# Side-chain recognition between a minibinder and a DksA/TraR zinc finger protein

The target, a zinc finger DksA/TraR C4-type domain-containing protein from Cytophagales: MDINEKKEIRTAIEEKIVELEQRVQDLTVATKPMGLDNAVGRLSRMDYINNKTIDEANLRASEQKLEALRRWLDLIDTEKFGKCSRCGNEINPKRLLFMPESTRCIHCAGK

The starting design, a 65-residue minibinder: PHYALKRVYRRMDEVYERVKERKELFREFARRWNAIESNYIKTGDAEEFIRQAEALFDEMEALAQ

The two are predicted to dock like this:
């Protein structure tokens, strides 16, 4: 991975972190336990439960993406940057630019 | 919704593999995917995200033939 590719990937990581931090903040508010019942007169109870479950799953997924992106920044100045966490082979730089939260190469993805 | 979202990301990897060596097509795919996912991150509208993503994948697969 050359210096210019690394700079582009770092920029993509930093931009996505900003977006995901805002999303996590919004989802944390939306999934916060409340002592007040807000379901009356707005949504059916089934719709409320389904929407909250979806928001909690999205929160967890967003937190996992943030963790992966922050780990890449921690590794940015090391030889481990851009290496697959499962096999140790270099992840294609185009893959990291396109989906910077990837921690596995295409061959190890889905295992 | 969870199965449909998993399918979108799996299909995204498949389209990436088909277009990654075609410079102009890869640029267009990457640009449109990033915009679609960024909007989903901001809005949380999973149905719109799935619709936009699948339309993009259909277009890229047609162009990648």
């Amino acid at each position: 991975m050359d210096i210019n590719e690394k700079k582009e990937i770092r920029t993509a990581i930093e931009e996505k972190i900003v977006e995901l931090e805002q999303r996590v903040q919004d989802l944390t508010v939306a999934t916060k336990p409340m002592g007040l019942d807000n379901a009356v007169g707005r949504l059916s109870r089934m719709d409320y439960i389904n929407n909250k479950t979806i928001d909690e799953a999205n929160l967890r997924a967003s937190e996992q993406k943030l963790e992966a992106l922050r780990r890449w920044l921690d590794l940015i100045d090391t030889e481990k940057f851009g290496k697959c966490s499962r096999c140790g082979n270099e992840i294609n730089p185009k893959r990291l630019l396109f989906m910077p939260e990837s921690t596995r190469c295409i061959h190890c993805a889905g295992k | 919704p969870h199965y449909a979202l998993k399918r979108v990301y799996r299909r995204m990897d498949e389209v990436y593999e088909r277009v990654k060596e075609r410079k102009e097509l890869f640029r267009e795919f990457a640009r449109r995917w990033n915009a679609i996912e960024s909007n989903y991150i901001k809005t949380g509208d999973a149905e719109e995200f799935i619709r936009q993503a699948e339309a993009l994948f259909d277009e890229m697969e047609a162009l990648a033939q």

## The site

The binder's first two helices meet a hydrophobic patch formed by target F98, M99 and I106, bordered by the basic target residues K94 and R95. Helix 2 also reaches a helical stretch bearing target K16, E19, L20 and R23. Throughout, residues belong to the binder unless marked as the target's.

All structures and effects on binding are computed estimates, untested by experiment. Each step mutates the running best, initially the starting design.

## M12A+E17M+F29L

M12 in helix 1 lies against target F98 and M99, E17 against target I106, and F29 in helix 2 against target F98. By the model's reckoning, the M12A+E17M+F29L variant is a far stronger binder, and it becomes the running best.

A12 and L29 still touch target F98, which F26 now joins, while W33 gains target M99. Smaller side chains may let these neighbors settle closer, and M17 offers target I106 a nonpolar partner, but the contributions cannot be separated.

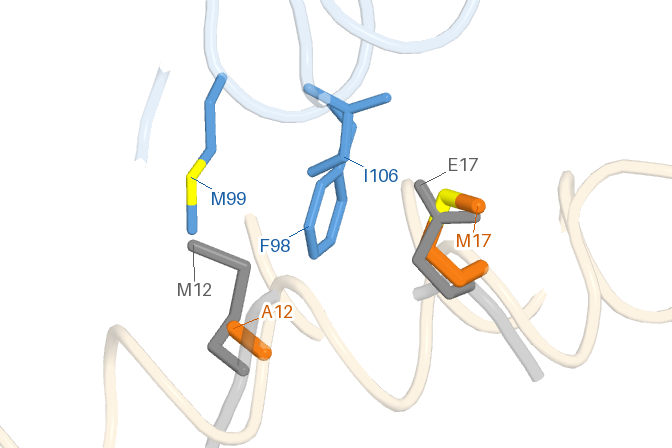
M12A and E17M beside target F98, M99 and I106, with old side chains gray, new ones orange and target residues blue. Only one of the repeated predictions is pictured each time, with dashes for its possible hydrogen bonds; the description keeps to bonds found in a majority of the models.

## A12M+Y16D

A12 touches target F98. Y16, also in helix 1, rests on target K94, R95 and F98 and hydrogen-bonds to the target R95 backbone. With A12M+Y16D, the predicted hold on the target is far looser, and the pair is dropped.

No reliable binding pose emerges. Aspartate probably cannot replace the ring's broad surface, though the restored methionine may also matter.

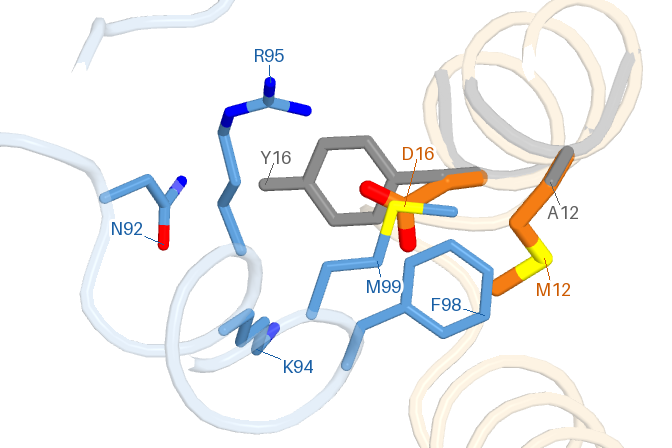
Y16D and A12M overlaid on the earlier pose, near target K94, R95 and F98.

## W33L+N34M+E37Y

Along helix 2, W33 covers target F98 and M99, N34 grazes target L97 and F98, and E37 forms salt bridges with target K16 and K65. It seems from the model that W33L+N34M+E37Y binds far less strongly than the running best, which stands.

The variant cannot be placed with confidence, plausibly because it gives up both a large ring and a bridging charge.

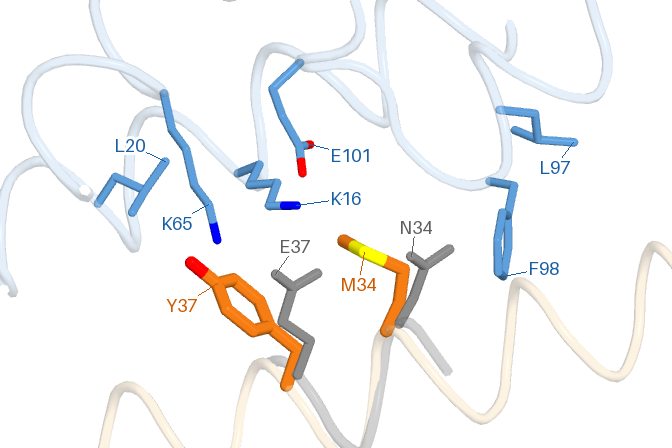
E37Y and N34M overlaid on the earlier pose, near target K16, K65, L97 and F98.

## R27E+S38A+K42Q

In helix 2, R27 pairs with target E8, while S38 hydrogen-bonds to target E19 and K42 brushes it. R27E+S38A+K42Q is predicted to impair binding severely and is set aside.

The pose is uncertain. Charge reversal would put an acid beside target E8, and alanine cannot supply serine's hydrogen bond.

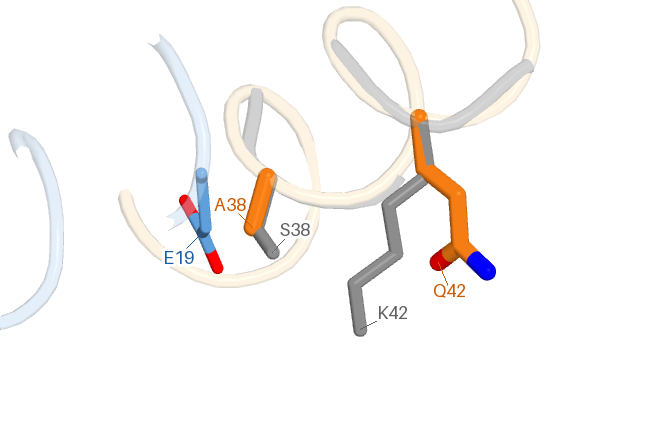
S38A and K42Q overlaid on the earlier pose, near target E19.

## W33V

This step changes only W33, which lies over target F98 and M99. In the calculation, W33V appears to compromise binding greatly, so tryptophan stays.

No dependable complex results. Here the loss belongs to one mutation, and valine is probably too small to cover the patch as the indole ring does.

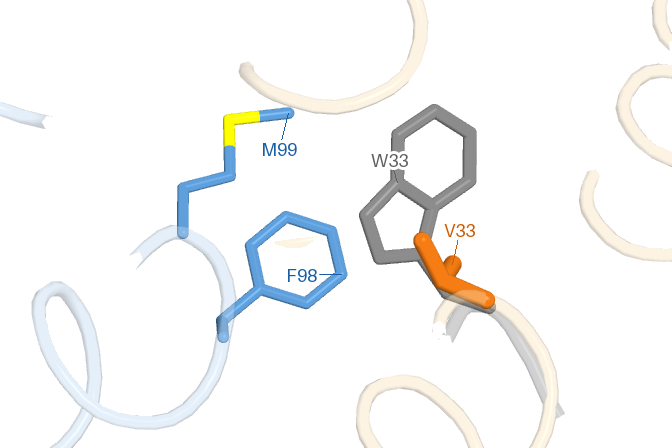
W33V overlaid on the earlier pose, near target F98 and M99.

## Y9M+G44K

Y9 in helix 1 hydrogen-bonds to target K65 and touches target M99, while loop residue G44 skims target R23. Predicted binding after Y9M+G44K is weaker, and neither mutation is kept.

M9 still meets target M99, and K44 only grazes target L27. The missing hydrogen bond is a likely cost, although the loop may also prefer flexible glycine.

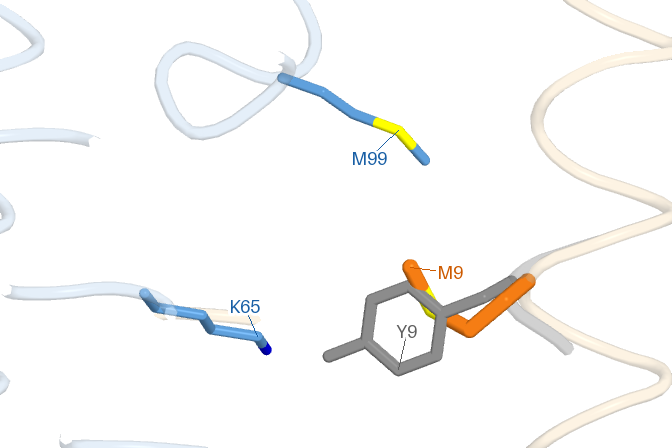
Y9M beside target K65 and M99.

## K23E

K23, early in helix 2, has no lasting contact with the target. By the model's reckoning, the K23E variant is a stronger binder than the running best and replaces it.

E23 forms a salt bridge with target K94. Offering an opposite charge to this basic border probably explains the gain.

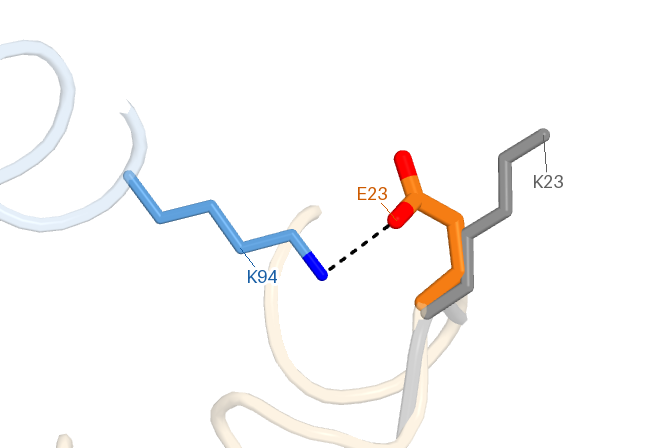
K23E beside target K94.

## L29M+I41V+G44D

L29 touches target F98. I41, late in helix 2, nestles against target E19, L20 and R23, and its backbone hydrogen-bonds to that arginine, which G44 skims. With L29M+I41V+G44D, the computed hold is far looser, and the variant is dropped.

The binder adopts a different pose: M29 loses steady contact, V41 brushes target E5, N92 and K94, and D44 pairs with target K94. The new salt bridge apparently cannot make up for the lost packing.

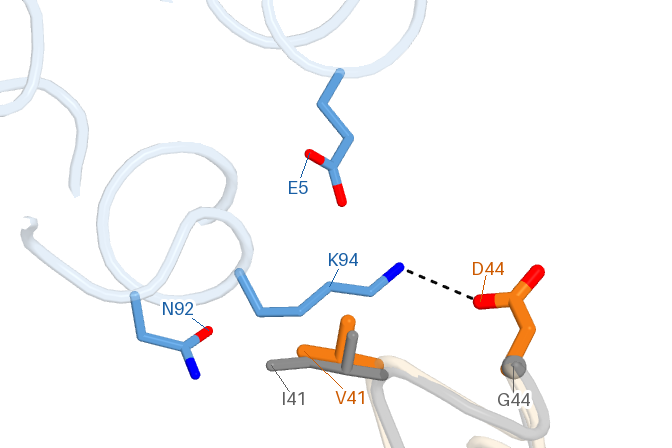
I41V and G44D near target E5, N92 and K94, with the old binder overlaid on the new pose.

## Y16F+L29P+I41A

Y16 hydrogen-bonds to target N92 and the target R95 backbone, and shares target F98 with L29. I41 sits against target E19, L20 and R23. The modelled Y16F+L29P+I41A variant seems to bind far less strongly and is discarded.

No trustworthy pose is found. Each mutation could contribute: phenylalanine lacks the hydroxyl, proline disrupts helices, and alanine offers little packing surface.

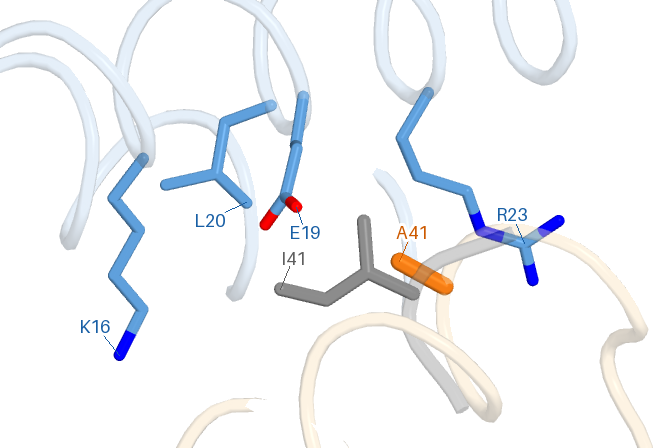
I41A overlaid on the earlier pose, near target E19, L20 and R23.

## R27K+S38E+A46E

R27 pairs with target E8 and S38 bonds to target E19, while A46 in helix 3 has no steady partner. R27K+S38E+A46E is expected to impair binding greatly, leaving the running best unchanged.

The binder's placement is unresolved. Lysine preserves the positive charge, so repulsion between E38 and target E19 is a plausible cause, though it is not isolated.

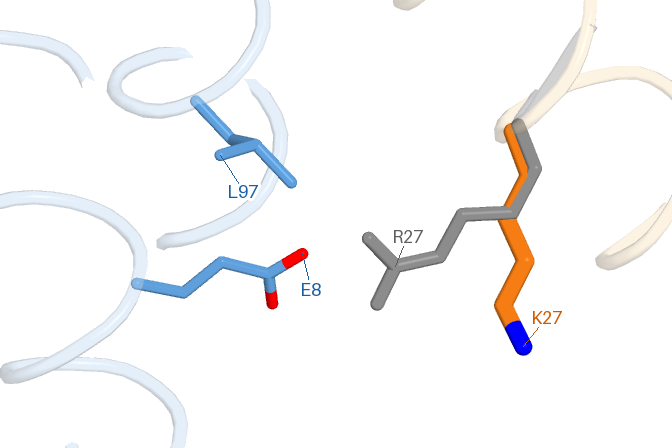
R27K overlaid on the earlier pose, near target E8 and L97.

## F26Y+A30I+W33V

On helix 2, F26 contacts target K94, L97 and F98, A30 grazes target F98, and W33 covers target F98 and M99. In the prediction, F26Y+A30I+W33V appears to compromise binding severely and is not retained.

There is no convincing pose. W33V was already very costly alone, so little can be inferred about its companions.

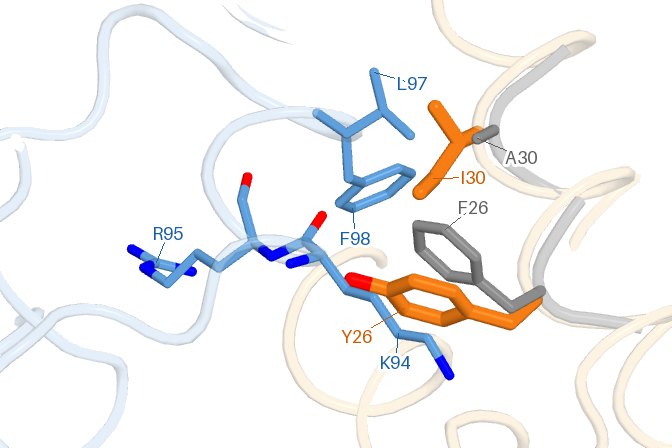
F26Y and A30I overlaid on the earlier pose, near target K94, L97 and F98.

## M17R+E37M+Y40F

M17 rests on target I106, E37 bridges target K16 and K65, and Y40 in helix 2 lightly meets target N58. Computed binding after M17R+E37M+Y40F is far weaker, and the running best stands.

The model cannot settle on a complex. Removing the salt-bridging acid and placing a charge by a nonpolar residue could both be responsible.

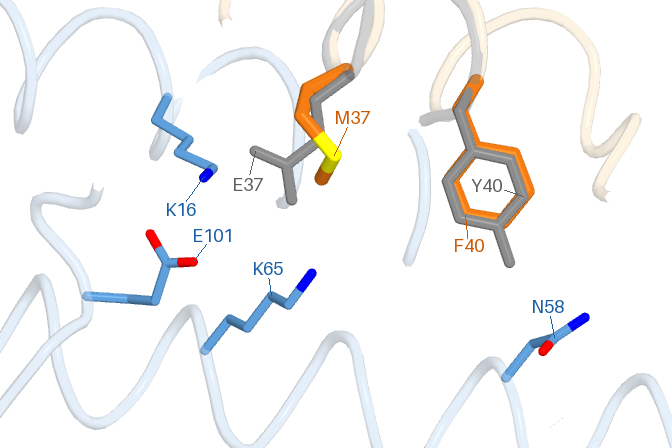
E37M and Y40F overlaid on the earlier pose, near target K16, N58 and K65.

## D13E+K20V

D13 in helix 1 pairs with target R95 and touches target I106. Loop residue K20 makes a backbone hydrogen bond to target K94. The model reckons D13E+K20V a stronger binder, and it becomes the running best.

E13 keeps the salt bridge and now leans on target M99, while V20 keeps the backbone bond and adds packing against target K94. N34 gains a hydrogen bond to the target L97 backbone and K42 settles against target E19, although Y9, F26 and I41 each give up an interaction. Longer reach at position 13 and less positive charge at position 20 may both help.

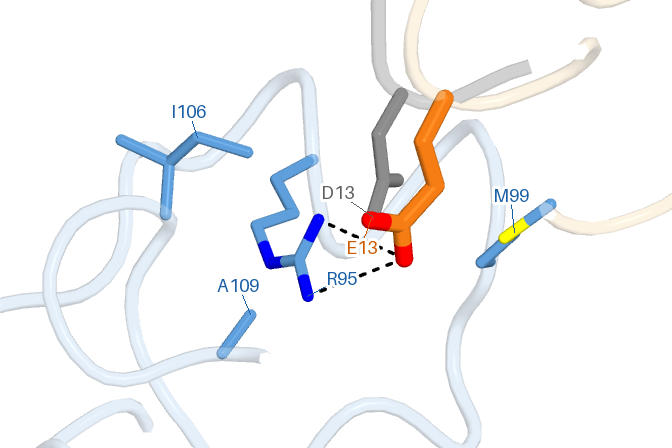
D13E beside target R95, M99 and I106.

## F26L+I41Q

F26 lies against target K94 and L97, and I41 against target E19, L20 and R23. With F26L+I41Q, the predicted hold is far looser, so both mutations are dropped.

L26 retains only target K94, and Q41 only target R23. Thinner hydrophobic packing at both ends of helix 2 probably outweighs gains such as a hydrogen bond from Y40 to target N58.

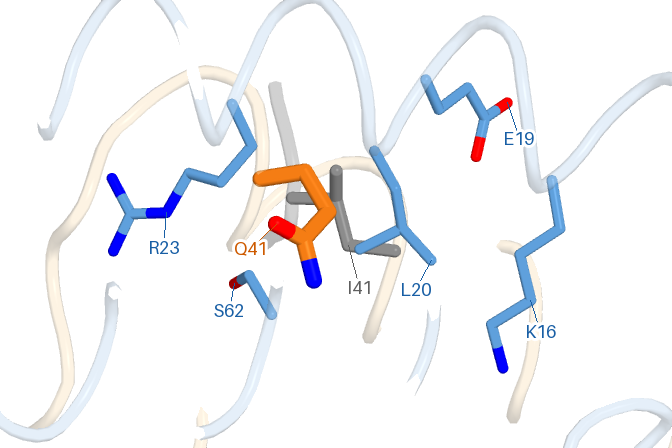
I41Q beside target E19, L20 and R23.

## E13D+M17L+K42R

E13 engages target R95 and M99, M17 touches target I106, and K42 leans on target E19. It seems from the model that E13D+M17L+K42R binds about as strongly as the running best, which is retained.

D13 keeps the salt bridge and joins L17 on target I106, while R42 has no steady partner. These conservative exchanges may be individually mild or may offset one another.

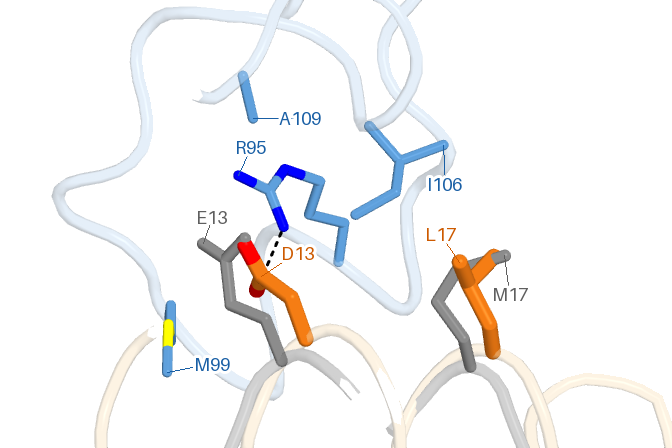
E13D and M17L beside target R95, M99 and I106.

## W33V+S38N+I41Y

W33 covers target F98 and M99, S38 bonds to target E19, and I41 meets target E19, L20 and R23. W33V+S38N+I41Y is predicted to impair binding greatly and is set aside.

V33 touches only target F98, Y41 shifts to target R23 and N58, and N38 hydrogen-bonds to target E19 and R23. The added polar contact apparently cannot replace the packing of tryptophan and isoleucine.

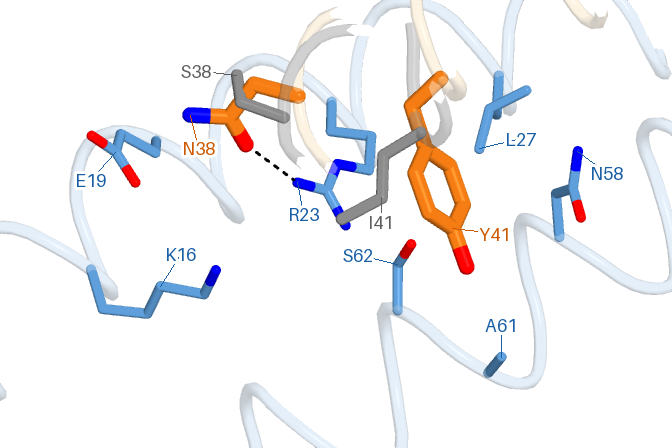
I41Y and S38N near target E19, R23 and N58, with the old binder overlaid on the new pose.

## Y16R+E37D

Y16 rests on target K94, R95 and F98, and E37 bridges target K16 and K65 despite the nearby acid, target E101. In the calculation, Y16R+E37D appears to compromise binding, and the running best stays.

R16 still lies against target R95 and F98 but brings like charges together, while the shorter D37 pairs only with target K16. Either change could explain the decline.

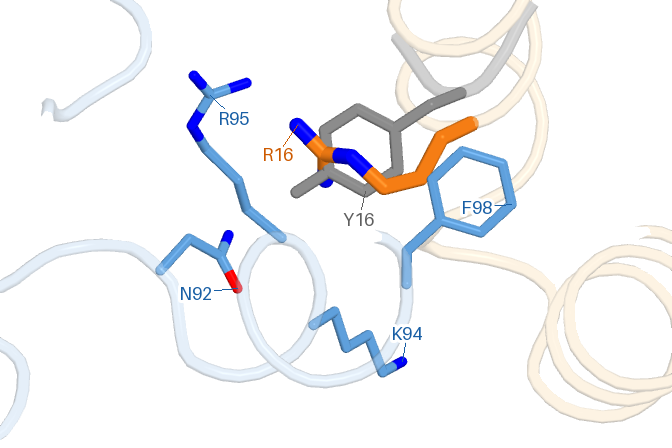
Y16R beside target K94, R95 and F98.

## Y16E+L29Y+T43E

Y16 spans target K94, R95 and F98, L29 touches target F98, and T43 at the end of helix 2 skims target R23. Expected binding after Y16E+L29Y+T43E is far weaker, and the variant is discarded.

No reliable pose is available to explain this. Glutamate may be a poor substitute for a ring even beside basic residues, and tyrosine may crowd position 29.

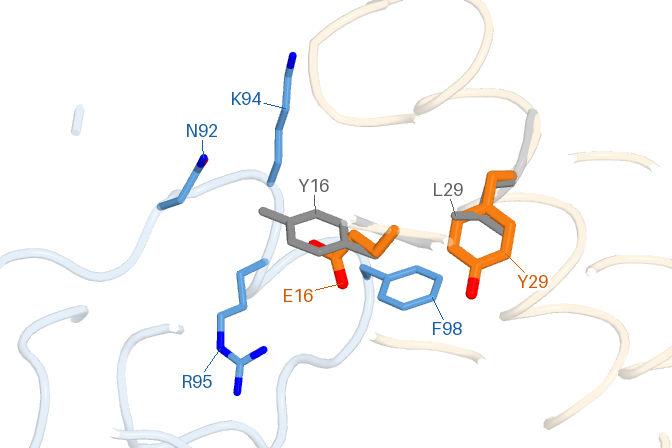
Y16E and L29Y overlaid on the earlier pose, near target K94, R95 and F98.

## The overall best design

The best design carries M12A+D13E+E17M+K20V+K23E+F29L. It is predicted to bind far more strongly than the start, through a confidently modelled interface.

Its sequence: PHYALKRVYRRAEEVYMRVVEREELFRELARRWNAIESNYIKTGDAEEFIRQAEALFDEMEALAQ

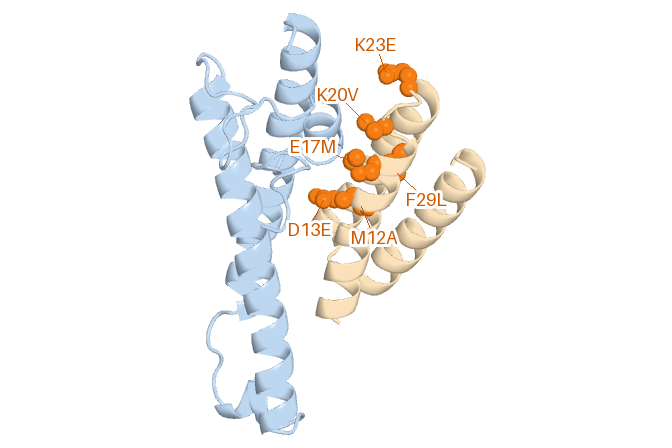
The whole final complex, with the target pale blue, the binder pale orange and side chains that differ from the start as orange spheres.

## What this target wants from a binder

The predictions favor a fitted hydrophobic surface around target F98 and M99, with large rings at Y16 and W33 and smaller side chains at A12 and L29. Packing extends through F26 on target K94 and L97, methionine or perhaps leucine at position 17 on target I106, and I41 against target L20.

Around this core, they favor complementary polar groups: an acid at position 13 for target R95, E23 for target K94, E37 for target K16 and K65, and R27 for target E8. The hydroxyls of Y9 and S38 suit target K65 and E19, respectively, and uncharged V20 suits target K94.

The predictions argue against shrinking W33, replacing I41, putting a charge at position 16, introducing proline into helix 2, or facing target E8 and E19 with acids. Only W33V and K23E are tested alone, so the other preferences are inferred from combined mutations.